# Nanobody variants against a phage head-tail connector protein

A helix-borne phenylalanine, flanked by polar and charged neighbours, marks this site on the phage gp6-like head-tail connector protein from Lactobacillales. All structures and binding effects described here are computed, and none was measured in a laboratory.

Target sequence: MESYLKEFKERNQIFHSSDDDSIKEQLNDSFEDIRTLIGDFDPKVYRKGKELVFERTRYVRNEALEYFYPNFQQSIMDASIDISGGEGFGNTP

Starting nanobody: QLQLVESGGGLVQAGGSMRLSCAASRNIRNYVMGWHRQAPGKQRELVAKIFLSHIDYADSVKGRFTISRDNTKNTVYLQMNSLKVEDTAVYYCAAVNVLSLDEYWGQGTQVTVSS

The two are predicted to dock like this:
Amino acid sequence: MESYLKEFKERNQIFHSSDDDSIKEQLNDSFEDIRTLIGDFDPKVYRKGKELVFERTRYVRNEALEYFYPNFQQSIMDASIDISGGEGFGNTP
Amino acid sequence: QLQLVESGGGLVQAGGSMRLSCAASRNIRNYVMGWHRQAPGKQRELVAKIFLSHIDYADSVKGRFTISRDNTKNTVYLQMNSLKVEDTAVYYCAAVNVLSLDEYWGQGTQVTVSS
């Protein structure tokens, strides 16, 4: 399974590793924050949660975090509804 | 980065109980926490793992061992009941970050079950 770090770097065309520790920390922070907003989810299973984590991280890296929340308000609401309905973990063992 | 320290091992008679603890140096909510064991001459094997509300056990320990965690203390526990001589091993705490896949291991604690 490919890590969030590798996928985030590919998506954002980051071809070096000098920022890896920083990006890892930003991804961890985003994962924690998104979970407070939408609930717990498996990052390998729930794709909408992954997208929110990646977008928040992109906004952090562009020094624009305060704009993430209003821009993604509908996506956050939709994801919280999904998770309350059980979609966050799928049918994994 | 993440440091793991096991404690609670020792000598116990077959049929007895023992509780292992693994103290983490920081928040463990983003980690799959697990216990592994390695008996003499054998490969290290997964015993139990926990992530959020999801728990998985090796078949050989189901019904006898219970993994749990206390996020406020950054600590994971392994309660071992109905111990058998076959459970004799060094038990290792492990953590895998669910986003980066980075792995961290403790130094292990010896559990010896005498007949």

Numbering runs sequentially along each chain, without an antibody scheme. Every edit is in the binder, and each mutant is built from and compared with the best design so far.

## CDR2 and the target's C-terminal loop

What does H54R in CDR2 do?

Prediction: The modelled interface improves greatly, and R54 is carried forward. The starting design cannot be placed reliably on the target, whereas R54 lies against target F89 and hydrogen-bonds to its backbone. Arginine's reach may help settle the pose.

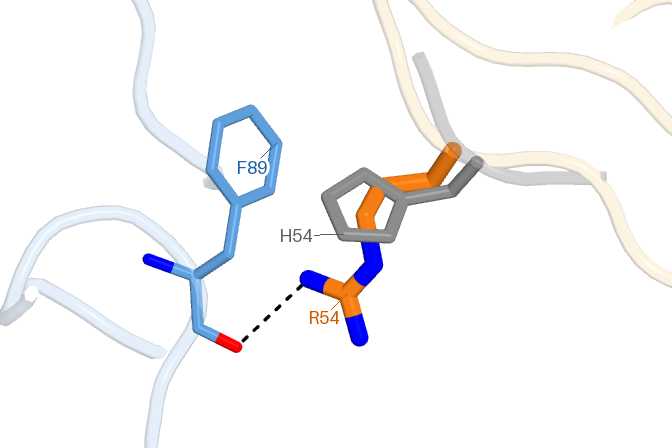
H54R beside target F89, with the old side chain gray, the new one orange and target residues blue. Here and below, any dashes link polar atoms that lie close in one sampled model; some don't hold up in repeat predictions, and the text doesn't count them.

## CDR3 and CDR1 across the site

How does N97S in CDR3 fare?

Prediction: The modelled interface deteriorates sharply, so N97 stays. The asparagine hydrogen-bonds to target N28, while the mutant has no dependable pose. Serine is perhaps too short to make that bond.

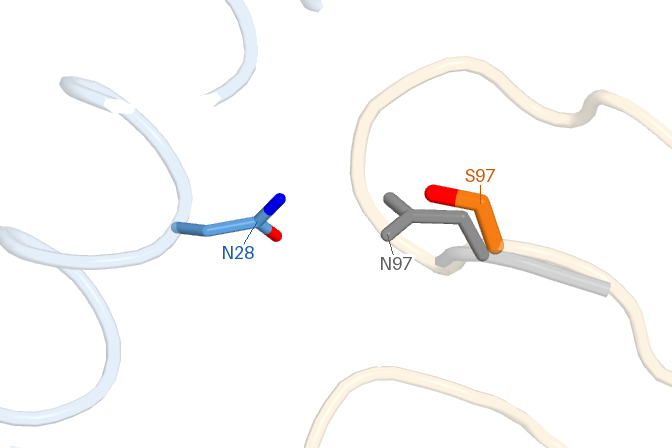
N97S laid onto the earlier design's pose, near target N28.

What follows from V32Y in CDR1?

Prediction: The modelled interface deteriorates, and the mutant is set aside. Valine has no lasting target contact, whereas tyrosine hydrogen-bonds to target D42 and rests against K44. These added contacts do not explain the decline.

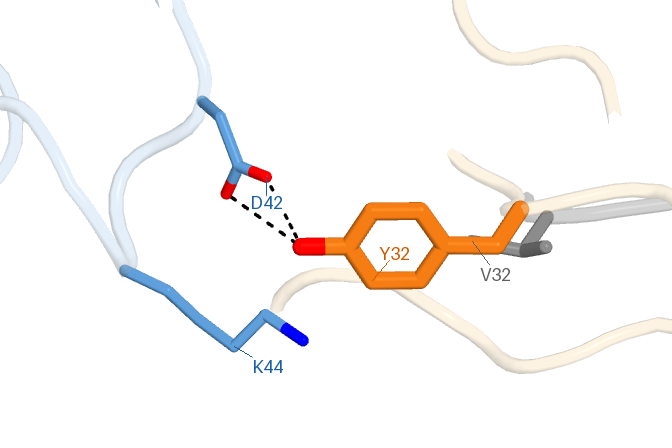
V32Y with target D42 and K44.

What happens when CDR3 takes V98L and S100Y?

Prediction: Together they make the modelled interface deteriorate, and neither is kept. Position 98 leaves target F31 for packing and a backbone hydrogen bond with K44. Y100 retains serine's contact with target K24, reaches L5 and hydrogen-bonds to N28, but binder L99 loses its packing against target Y4 and N28. The extra bulk may shift the loop, though neither edit can be singled out.

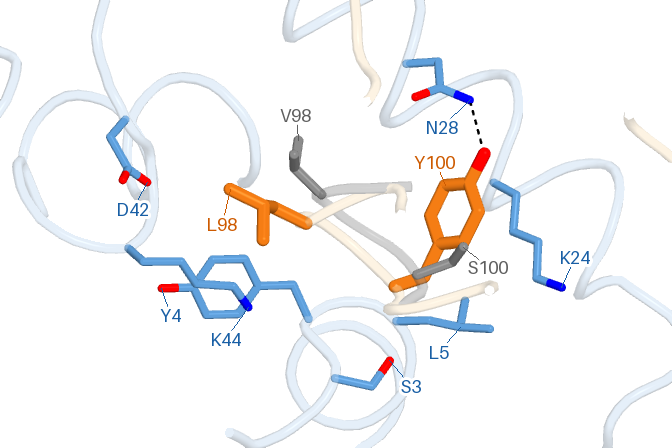
V98L and S100Y among target L5, K24, N28 and K44.

## CDR1 and the helix carrying target F31

How do R29G and V32Y behave together?

Prediction: The modelled interface improves markedly, and both are carried forward. Binder R29 puts a positive charge near target R35, while glycine only grazes R35 and F31. Y32 again hydrogen-bonds to target D42, and binder F51 and V98 gain packing against target F89 and P43, respectively. Since V32Y alone is unfavorable, R29G makes the difference, plausibly by relieving repulsion and freeing the loop.

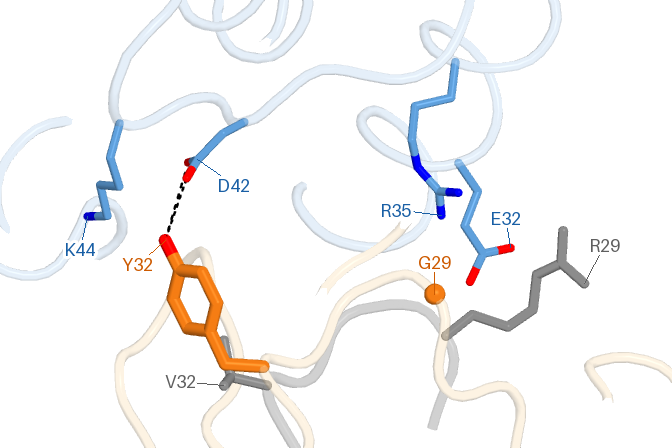
R29G and V32Y with target E32, R35, D42 and K44.

What does adding a methyl group through G29A do?

Prediction: The modelled interface deteriorates, so glycine stays. Both residues merely brush target F31 and R35, leaving no explanation in the contacts. The loop may need a backbone shape that glycine adopts more easily.

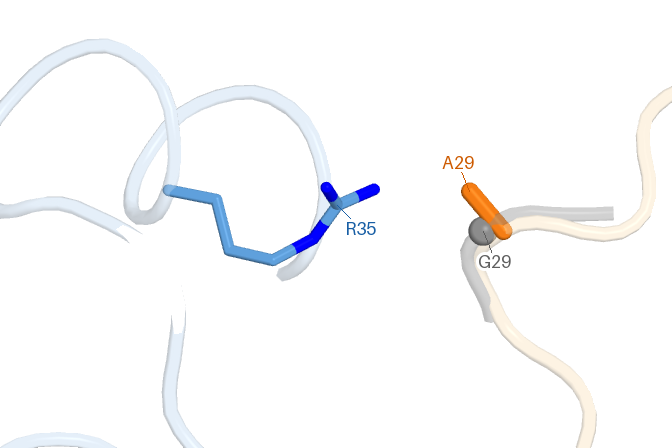
G29A near target R35.

What is the effect of R26Q with G29Y?

Prediction: A large deterioration of the modelled interface rules out the pair. Glutamine gives up the salt bridge from binder R26 to target E25, and tyrosine, despite its size, only skims target R35. Either edit could be responsible.

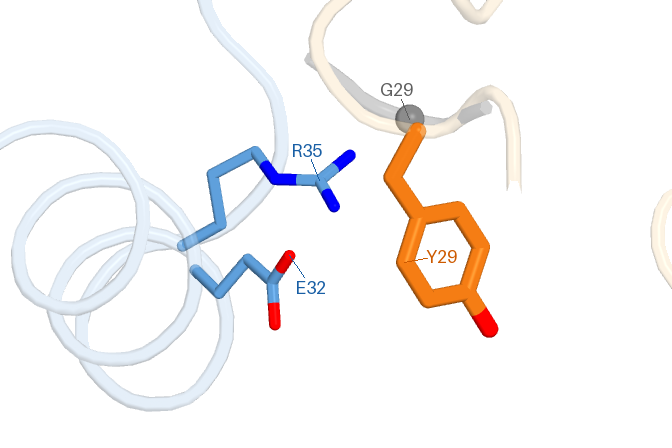
G29Y with target E32 and R35.

How does the design respond to N30F?

Prediction: The modelled interface deteriorates severely, and N30 is retained. Asparagine hydrogen-bonds to target R35 and to both the backbone and side chain of N28, while leaning on F31. The mutant has no reliable placement, probably because a phenyl ring cannot supply those bonds.

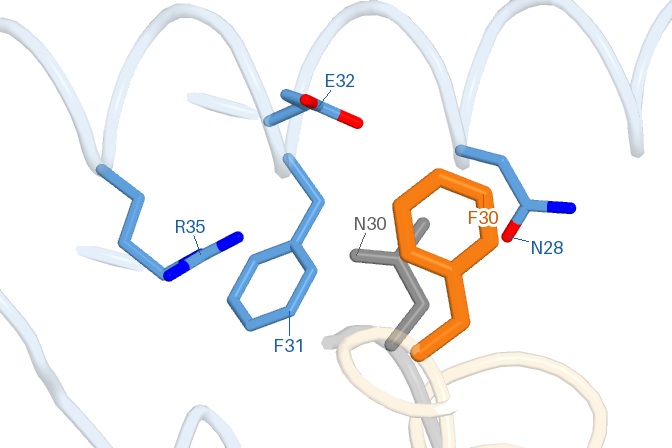
N30F amid target N28, F31, E32 and R35.

What about R26H with N30T?

Prediction: The modelled interface deteriorates steeply, and both are dropped. Histidine loses the salt bridge to target E25. Threonine sits against target N28 and F31 without asparagine's hydrogen bonds, suggesting that polarity alone is insufficient, although the edits are not separated.

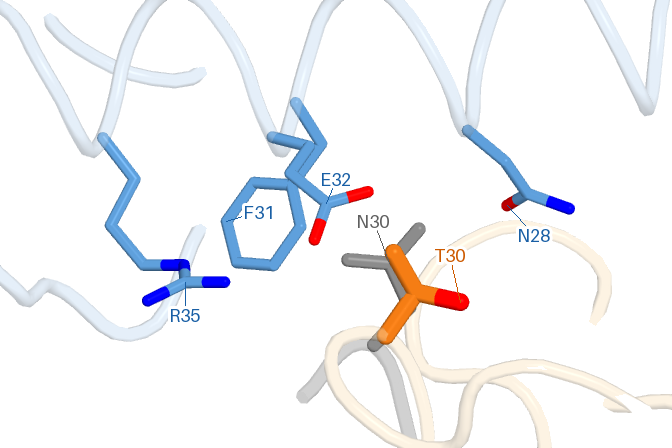
N30T amid target N28, F31, E32 and R35.

What does G29Y do by itself?

Prediction: Even alone, it makes the modelled interface deteriorate greatly, so G29 remains. Tyrosine keeps only glycine's faint contact with target R35, and added packing by binder Y32 and L99 does not compensate. Arginine, alanine and tyrosine all trail glycine, which suggests a need for flexibility or minimal bulk here.

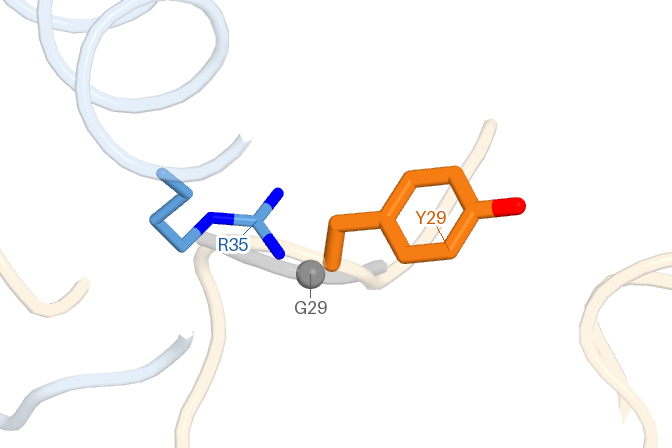
G29Y beside target R35.

## CDR2 and CDR3 against the target's ends and middle loop

How do I55T in CDR2 and L101D in CDR3 fare?

Prediction: The modelled interface improves, making this the best design so far. Position 55 has no persistent target contact either way. L101 lies against target M1, E2 and S3, whereas aspartate keeps S3 and forms a salt bridge with K44. Binder L99 gains a backbone hydrogen bond to target L5, while binder R26 loses its salt bridge. The new charge pair is a plausible cause, but neither edit is tested alone.

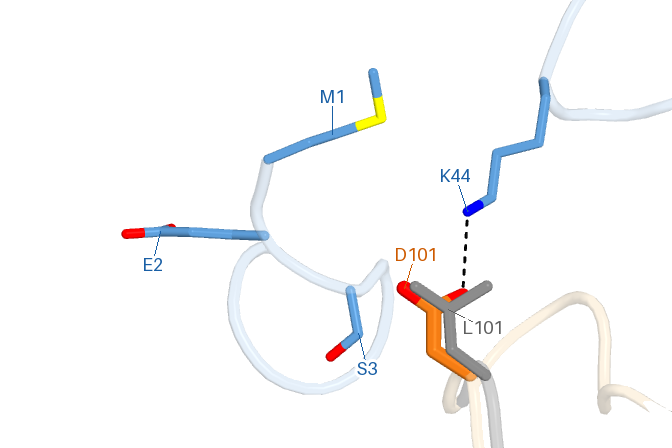
L101D with target M1, E2, S3 and K44.

What comes of S53R in CDR2 with V98L in CDR3?

Prediction: The modelled interface deteriorates substantially, and neither is adopted. Serine hardly reaches target F89, while arginine forms a salt bridge with D40. However, V98 nestles against target F31, P43 and K44, and leucine keeps only P43. Binder Y32 and F51 also let go of target D42 and F89, respectively. These losses may outweigh the new bridge.

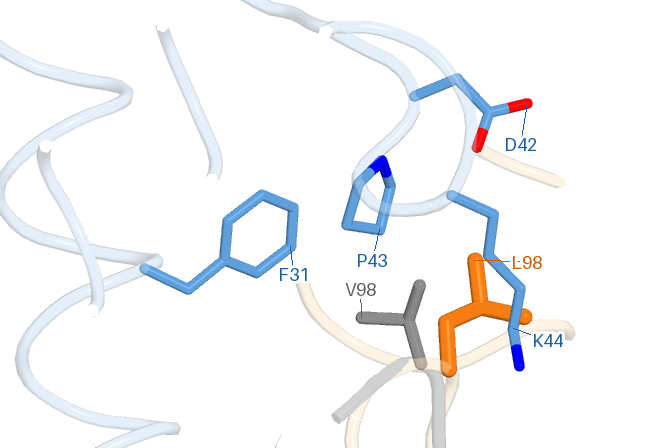
V98L among target F31, D42, P43 and K44.

What if S53T accompanies the CDR1 edit N30F?

Prediction: Deterioration of the modelled interface is severe, and the pair is discarded. No trustworthy pose emerges. S53 has little contact to lose, so the likelier cause is removal of N30's hydrogen bonds, in line with N30F alone.

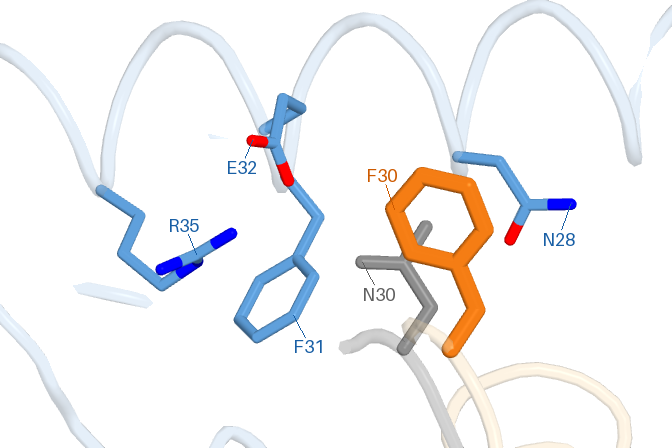
N30F near target N28, F31, E32 and R35.

How do F51R in CDR2 and L99T in CDR3 affect the design?

Prediction: The modelled interface deteriorates greatly, so both are rejected. Arginine trades phenylalanine's packing against target F31, D42, P43 and F89 for a salt bridge to D42, and binder L52 loses contact with target R35 and D40. Threonine preserves leucine's backbone bonds to target Y4 and L5 and its packing against Y4, L27 and F31. The contacts thus point toward F51R without proving it responsible.

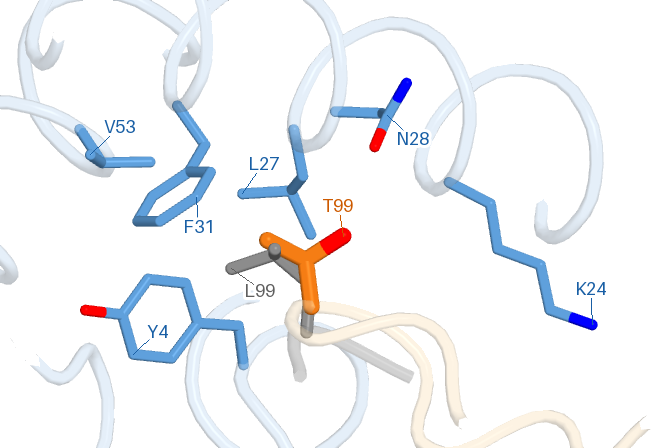
L99T among target Y4, L27, F31 and their neighbours.

What results from R54F in CDR2 with N97D in CDR3?

Prediction: This pair makes the modelled interface deteriorate sharply and is not kept. Phenylalanine touches target F89 as arginine does, but aspartate loses the hydrogen bond to target N28, and binder L99 slips off target F31. Asparagine's ability to donate a hydrogen bond may matter, though R54F could contribute.

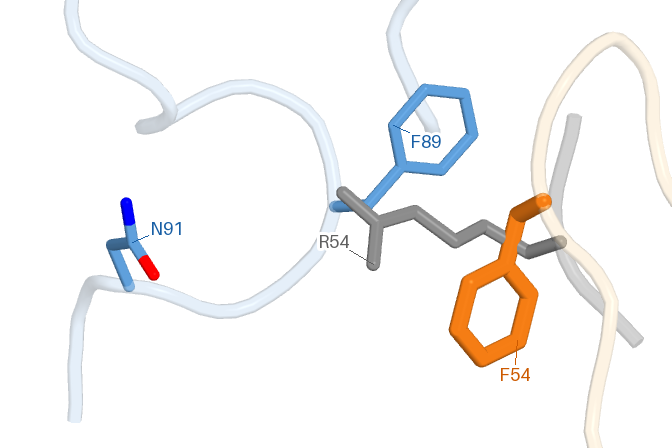
R54F beside target F89 and N91.

What do Y32K in CDR1 and L99Y in CDR3 produce?

Prediction: The modelled interface deteriorates heavily, leaving the best design so far unchanged. Beforehand, Y32 hydrogen-bonds to target D42 and L99 fits among target Y4, L27 and F31. The mutant cannot be positioned with confidence. Tyrosine may overfill leucine's niche, but the edits' effects cannot be told apart.

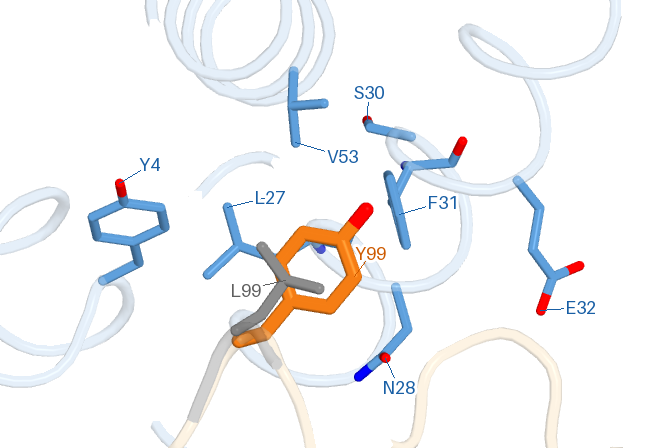
L99Y laid onto the earlier design's pose, near target Y4, L27 and F31.

## The whole interface

The best design overall carries R29G, V32Y, H54R, I55T and L101D. Its modelled interface is confidently placed and greatly improved over the start.

Final nanobody: QLQLVESGGGLVQAGGSMRLSCAASRNIGNYYMGWHRQAPGKQRELVAKIFLSRTDYADSVKGRFTISRDNTKNTVYLQMNSLKVEDTAVYYCAAVNVLSDDEYWGQGTQVTVSS

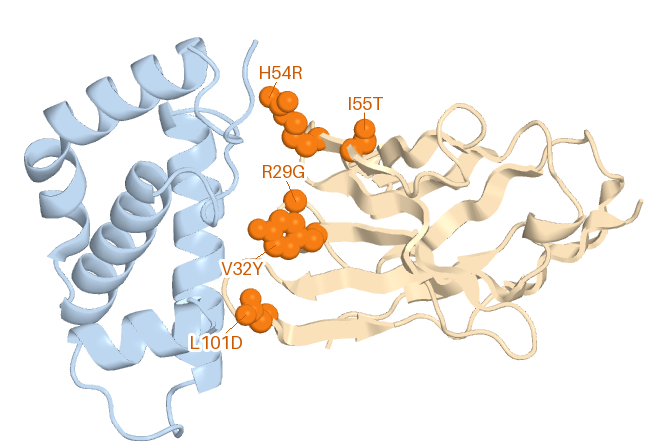
The final complex, with the target pale blue, the binder pale orange and side chains that differ from the start as orange spheres.

The predictions favor hydrophobic packing around target F31, supplied by the binder's aromatic F51, compact V98 and aliphatic L99, whose backbone also pairs with target Y4 and L5. Beside this core, they favor the amides of binder N30 and N97 for hydrogen bonding to target N28, with glycine at binder position 29.

At the rim, the favored design sets binder L52 and the long R54 against target F89, and binder Y32 against target D42. Acidic binder residues D101 and D102 meet target K44 and K24, respectively.

The predictions argue against adding a side chain at binder position 29 or replacing N30 or N97. On the less direct evidence of paired edits, they also disfavor extra bulk at positions 98 to 100 and salt bridges gained at the cost of packing around target F31.